# Fitting a nanobody to a phage Holliday junction resolvase

A protein surface that mixes charges, oily side chains and exposed backbone is awkward to bind. Covering the oily parts is usually favorable, but every polar group buried along with them loses its water and needs a new partner. This site on a phage Holliday junction resolvase posed that problem across a strand, part of a helix and the nearby loops.

The target sequence: MKKRIEIFYLENDKNLGNPKGSSRPRFSGGGHTYMPAPYVKHKKFVAEQLPDLMIDKPIRLTIEFYFKPSKSWPKHKKESHIGQPHSIKPDIDNLLKTILDAGNNKLWTDDVLISEIRTFKKWDSVARTVLIIEELNNDEQDV

The starting binder, a 113-residue nanobody (VHH): EVQLVESGGGVVQPGGSLRLSCVASRINFKLFQMAWYRQTPGNQRDWLATITKKGLTFYADSVKGRFTVSRDNAKNTVYLQMNSLRPEDTALYYCRDSLNDYWGQGTLVTVSS

Modelled complex:
Amino acid sequence: MKKRIEIFYLENDKNLGNPKGSSRPRFSGGGHTYMPAPYVKHKKFVAEQLPDLMIDKPIRLTIEFYFKPSKSWPKHKKESHIGQPHSIKPDIDNLLKTILDAGNNKLWTDDVLISEIRTFKKWDSVARTVLIIEELNNDEQDV
Amino acid sequence: EVQLVESGGGVVQPGGSLRLSCVASRINFKLFQMAWYRQTPGNQRDWLATITKKGLTFYADSVKGRFTVSRDNAKNTVYLQMNSLRPEDTALYYCRDSLNDYWGQGTLVTVSS
């Protein structure tokens, strides 16, 4: 009873080329806040790849972030990083927030339903985000 | 249950072209993101291309500029147009929907002189 979803990123795109963390809101001169355009574009890009599941039961969520090494890196540096932990910006909590925001009212009805999260970030040859969603209400899932 | 059937594989010379098809049944095809993968013996399946519900496309570096993914929602079909084929493109090719971890039997492409 697991759903596995893959989110792919564009080659050679500054904002859409790898997983992106949530930005802090900006303050306008009109007394209101807004999110920066690169973040808004990235979140929309992610959300457009998500199915409309609208899960309304408690869930366990696993989120795997895969980052492609910089195009400018020497070949040996790229190869040595594949499969290794990703330990630079963006921070994993900001990456998580992007996915929770994009999935809210699309994958699940409200992110309060997410009662368990496992997540990591790694280097890989293909930039992507993998979501594994498991409903925690067992009896109806087995029928 | 989703049923995916790949076809269009064959033997082709280097530099040649092939068009693969994948027909989906038992799903509302227009609601799904579709992808192509390939596999050589003893290796994991490699992702090649993805096409979203709205037609946005993504490609692995190894095939960008040579392969084109497209879809025809009226025929429940996703296509992979493969141009400038190389011997390293020899593999079993699979299509996949983004939601269900389901694999068909694939279609074999052999690129040899």

Residues are numbered sequentially along each chain, without an antibody numbering scheme, and CDR1 to CDR3 are the nanobody's variable loops. All structures and binding changes here were predicted by computer, not measured. A script made each variant by applying swaps to the template, meaning the best design so far, and the two were then compared.

Variant 1 was K53H+N100D. In CDR2, K53 hydrogen-bonded to the backbone of target L50 but sat near the like charge of target K106, while N100 in CDR3 grazed target K3. Computed binding went up sharply, and this became the template. H53 kept the hydrogen bond and lay against target Q49, L50 and P51, and D100 formed a salt bridge with target K3. Better fit and charge pairing probably outweighed losses elsewhere, including binder Y37's hydrogen bond to target E6.

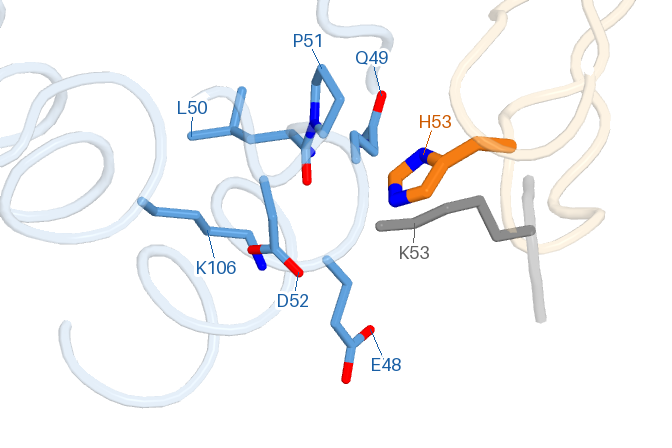
K53H beside target Q49, L50, P51 and K106, with the old side chain gray, the new one orange and target residues blue. Throughout, dashed lines are the polar contacts of just the one model drawn; a bond that most other predictions lack is treated as absent in the text.

Variant 2 was Q33H+F58G. Q33 in CDR1 hydrogen-bonded to the backbone of target E6, and F58 in CDR2 rested on target F8, L10, F45 and Q49. The pair ranked far worse. The binder could not be placed reliably, so its new contacts were unknown, though glycine has nothing to replace a phenyl ring with.

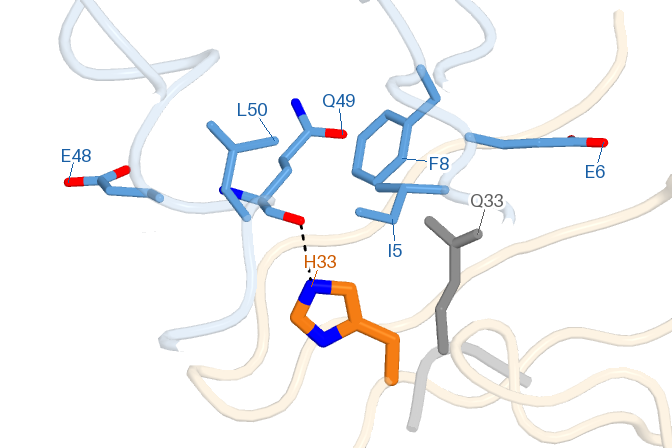
Q33H with target I5, E6, F8 and Q49.

Variant 3, R96K+D100Y, changed two CDR3 residues: R96, close to the positive target R4, and D100, paired with target K3. It was expected to be a much weaker binder. K96 still faced a like charge, and Y100 lay against target K3 without balancing its charge. Losing the salt bridge was the likelier cost.

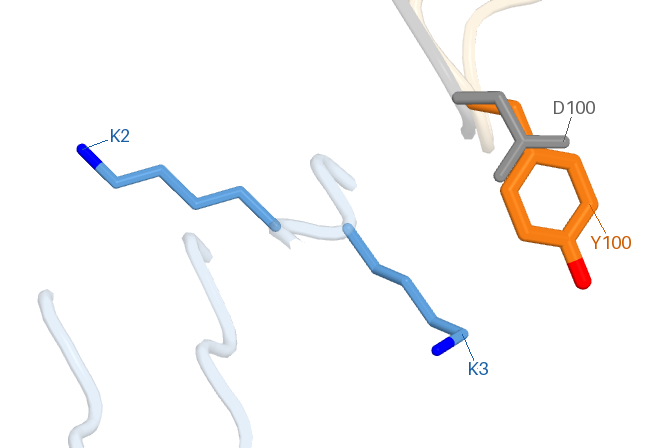
D100Y next to target K2 and K3.

Variant 4 made K54E+L56I in CDR2, where K54 sat near target K106 and L56 brushed target Q49. Computed binding went down. Both new side chains only skimmed target E48. Placing one glutamate near another may have exchanged one repulsion for a second, but such faint contacts explained little.

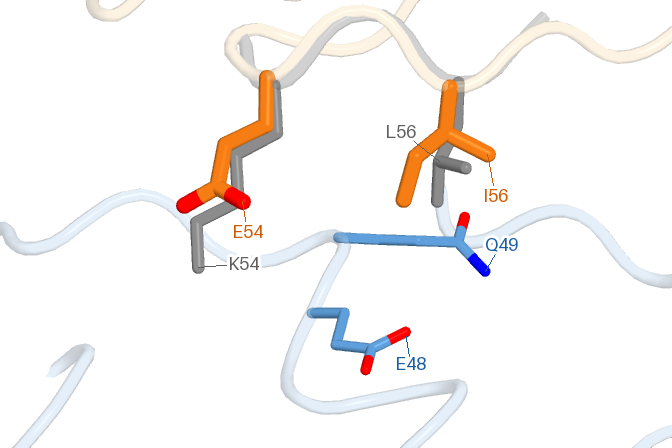
K54E+L56I near target E48 and Q49.

Variant 5 was K54R+L99Q. K54 neighbored target K106, while L99 in CDR3 pressed against target K3 and I5 and shared a backbone hydrogen bond with target R4. This one ranked far worse. R54 reached target E48, and Q99 kept the backbone bond but lost the leucine's packing, which suggested that the side chain mattered too.

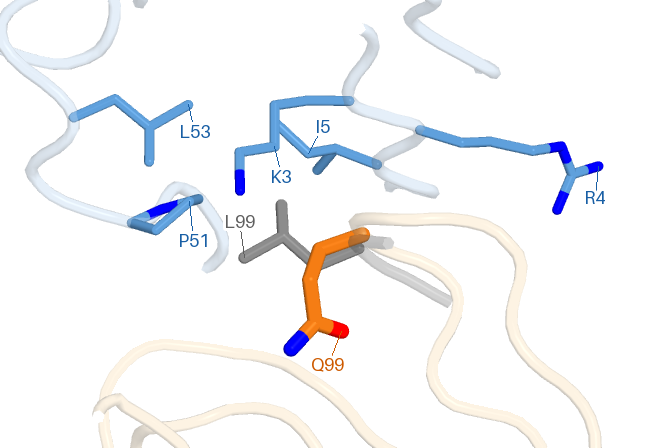
L99Q among target K3, R4, I5 and P51.

Variant 6 combined K30R+S98T. K30 in CDR1 had no lasting contact with the target, and S98 in CDR3 lightly touched target R4 and E6. The variant ranked better and took over as the template. R30 still had no steady partner, and T98 made the same light contacts, so the gain had no clear structural explanation.

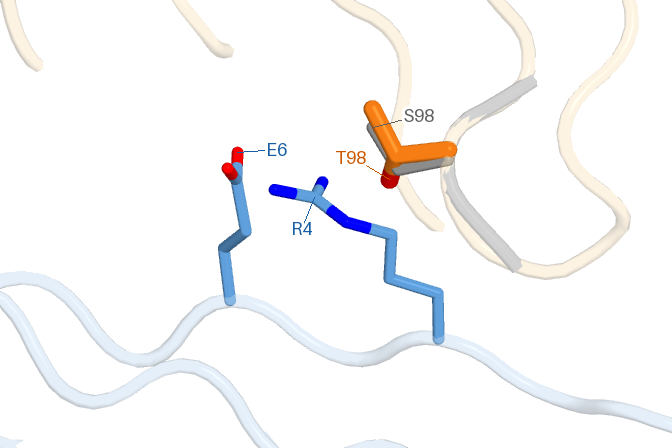
S98T alongside target R4 and E6.

Variant 7, F58G+D100F, replaced the ring that sat on target F8 and F45 and the acid paired with target K3. Computed binding fell steeply. G58 hardly reached target F8, and F100 leaned on target M1 and K3 without a salt bridge. New contacts from binder Y37 and T52 apparently could not make up for losing both ring and charge.

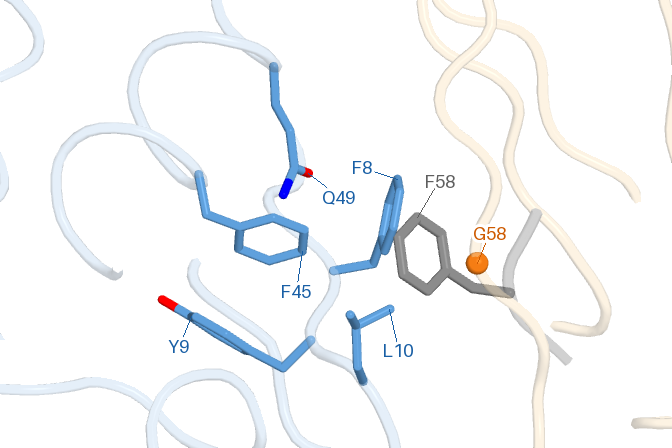
F58G facing target F8, L10, F45 and Q49.

Variant 8 was T50L+K54D, both in CDR2. T50 lay against target F8, and K54 just reached target E48 in this template. The result ranked far worse, with no dependable model of the complex. Leucine may have crowded target F8, or aspartate may have repelled target E48, but neither idea could be checked.

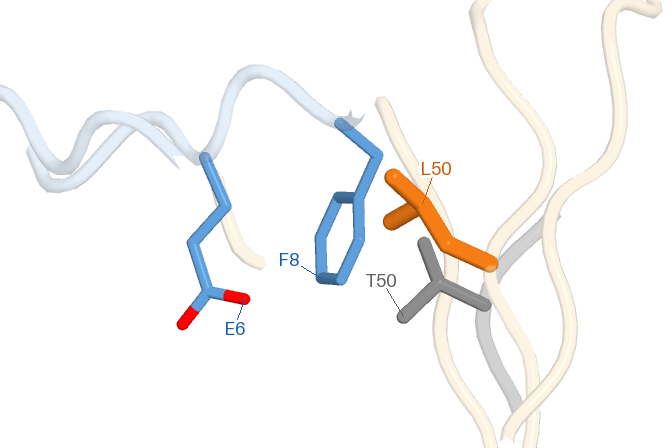
Binder swap T50L beside target E6 and F8.

Variant 9 brought F58V+R96I. F58 covered target F8 and F45, and R96 sat near the like charge of target R4. A weaker binder was predicted. I96 removed that repulsion and made no steady contact, while V58 held only target F8. In the framework, W47 also lost target F8, and D61 lost its salt bridge to target K68. Those losses plausibly exceeded any electrostatic relief.

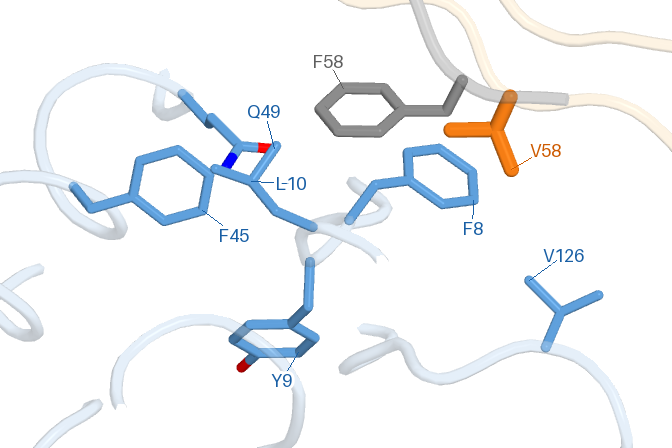
F58V with target F8, F45, Q49 and V126.

Variant 10 was F32K+R96Y. F32 in CDR1 rested on target L50 and P51, and R96 still faced target R4. Computed binding went up, and both swaps were carried forward. K32 had no stable contact and Y96 only grazed target R4, but binder L31 and H53 settled onto target P51, and T98 onto target R4. Removing the positive charge at 96 may have helped, although its share could not be separated from that of F32K.

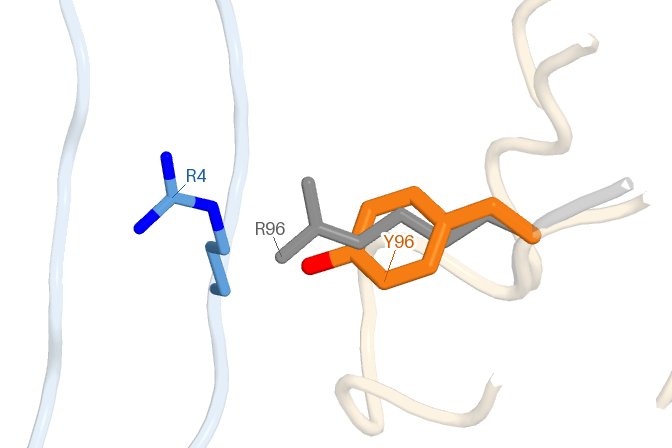
R96Y next to target R4.

Variant 11 introduced F58L+D100V, where F58 contacted target F8, F45 and Q49 and D100 paired with target K3. It ranked far worse than the new template. L58 kept only target F8, and V100 merely brushed target K2. Leucine seemed unable to span the ring's patch, and valine could not supply a salt bridge.

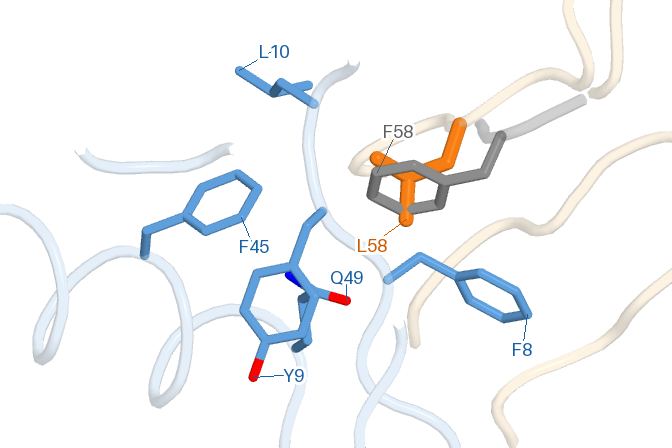
F58L opposite target F8, F45 and Q49.

Variant 12, K54S+F58N, swapped the lysine near target K106 and the ring on target F8, F45 and Q49. Computed binding dropped. S54 gained a hydrogen bond to the backbone of target E48, but N58 touched only target F8. Binder T52 and L56 picked up contact with that residue as W47 and T50 lost it, apparently a poorer way to cover the patch.

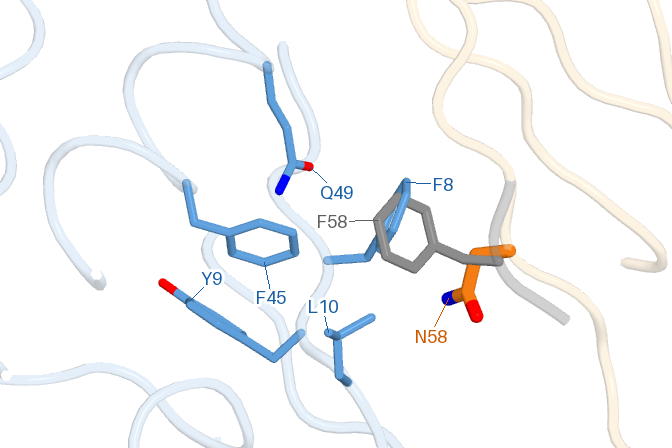
F58N amid target F8, Y9, L10, F45 and Q49.

Variant 13 made T98Y+L99E in CDR3. T98 lay against target R4 and E6, while L99 contacted target K3 and bonded to the backbone of target R4. The design was expected to bind more weakly. Y98 reached target E6 and F8, and E99 kept the backbone bond while adding a salt bridge to target K3. However, binder H53 lost its hydrogen bond, and L31 and Q33 lost packing, so local gains may have unsettled the other loops.

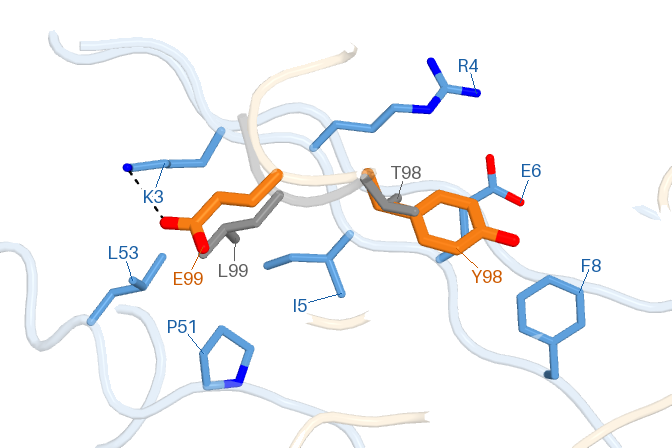
T98Y+L99E along target K3, R4, E6 and F8.

Variant 14 was L31I+Q33L in CDR1. L31 sat on target P51, and Q33 both touched target E6 and hydrogen-bonded to its backbone. Computed binding went down a long way. I31 barely met target P51 and L53, and L33 only skimmed target E6 and Q49. Leucine's side chain cannot hydrogen-bond, which probably contributed, along with the looser fit at 31.

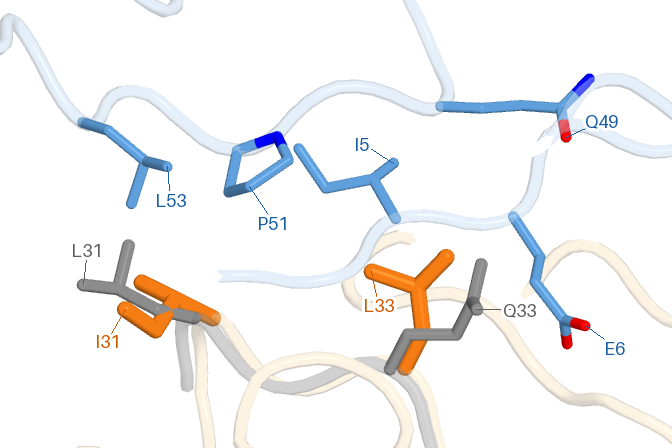
L31I+Q33L near target E6, Q49, P51 and L53.

Variant 15, Q33N+K54S, shortened the amide bonded to target E6 and replaced the lysine near target K106. It ranked far worse. N33 bonded to the backbone of target Q49 instead, S54 grazed target E48, and binder L31 and H53 came off target P51. Asparagine is one carbon shorter than glutamine, so reach may have mattered as well as chemistry.

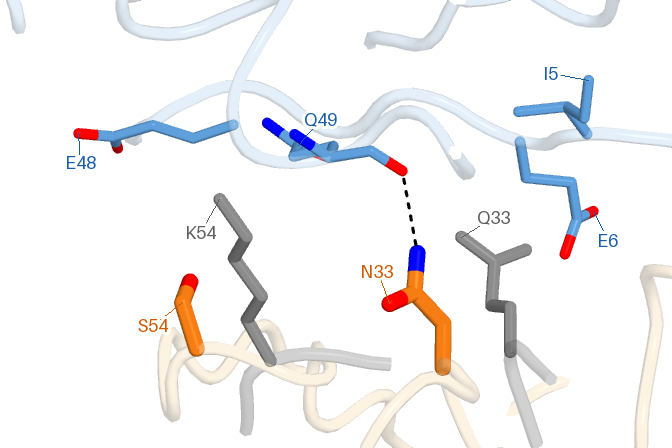
Q33N+K54S with target E6, E48 and Q49.

Variant 16 was F58W+T98Q. F58 spanned target F8, F45 and Q49, and T98 touched target R4 and E6. The prediction was for a much weaker binder. Of those partners, W58 retained only F8 and Q98 only E6, and the framework lost contacts with target V126 and K68. The larger aromatic ring seemed to fit this patch less well.

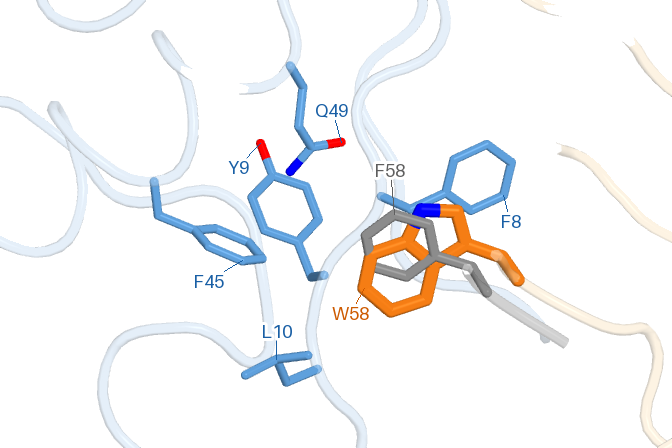
F58W beside target F8, F45 and Q49.

Variant 17 applied Q33E+L99D to two residues along the target strand, with Q33 bonded to target E6 and L99 engaging target K3 and R4. It ranked far worse, and no reliable binding arrangement emerged. An acid beside target E6 could have been repelled, and aspartate lacked leucine's nonpolar surface.

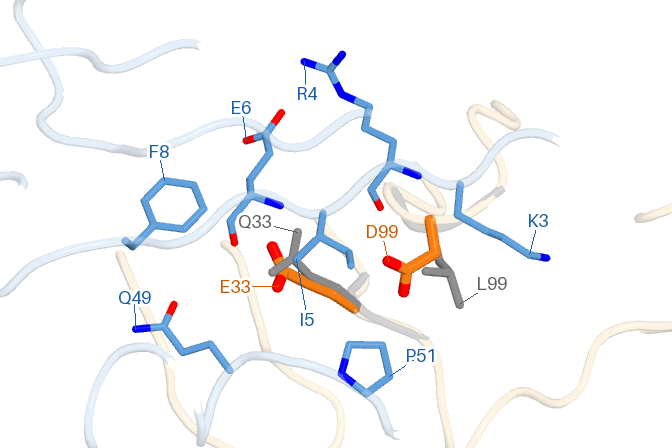
Q33E+L99D laid onto the template's pose, with target K3, R4, I5 and E6.

Variant 18 was F58M+D100Q, replacing the ring on target F8, F45 and Q49 and the salt bridge partner of target K3. Computed binding fell sharply. M58 contacted target F8 and V126 but missed the helix, and Q100 only brushed target M1. Neither a flexible nonpolar chain nor a neutral amide appeared to reproduce the original interactions.

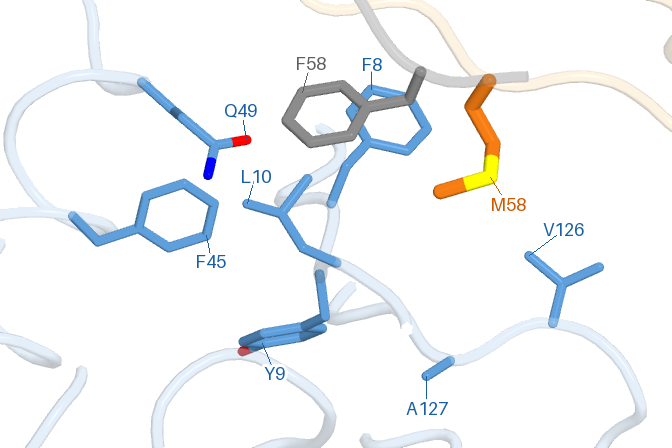
F58M among target F8, F45, Q49 and V126.

The best design overall was variant 10, which carried K30R+F32K+K53H+R96Y+S98T+N100D. It ranked far better than the start, and its interface was predicted with confidence.

Its sequence: EVQLVESGGGVVQPGGSLRLSCVASRINFRLKQMAWYRQTPGNQRDWLATITHKGLTFYADSVKGRFTVSRDNAKNTVYLQMNSLRPEDTALYYCYDTLDDYWGQGTLVTVSS

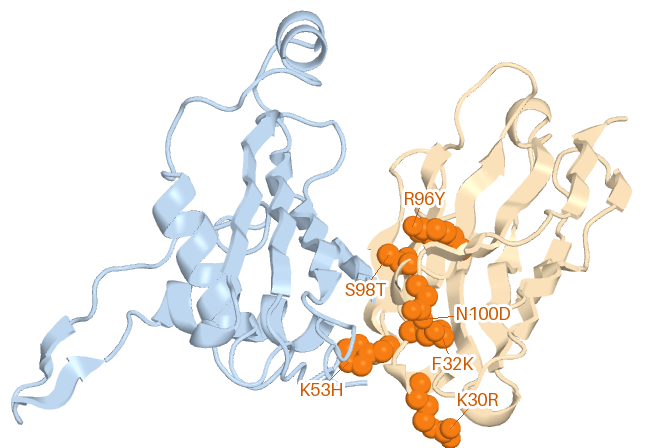
The final complex, with the target pale blue, the binder pale orange and side chains that differ from the start as orange spheres.

Because swaps always came in pairs, what this target wants at each position remains an inference. Along the target strand, the predictions favored glutamine at binder position 33 to reach the backbone of target E6, leucine at 99 to lie against target K3 while bonding backbone to backbone with target R4, and aspartate at 100 to pair with target K3. The best design also put uncharged Y96 and T98 beside target R4.

Around the helix and loops, they favored phenylalanine at 58, bridging target F8 and F45, with binder W47 and T50 helping to cover target F8. No replacement at 58 was seen to keep that bridge. Histidine suited position 53, where it held the backbone of target L50 and fitted against target Q49 and P51.

The predictions argued against resizing the side chain at 58, neutralizing 100, making 99 polar, or altering the length or chemistry of 33. They also gave no support for changing K54, despite its nearness to target K106. A new hydrogen bond or salt bridge was not enough to improve computed binding when these central contacts gave way.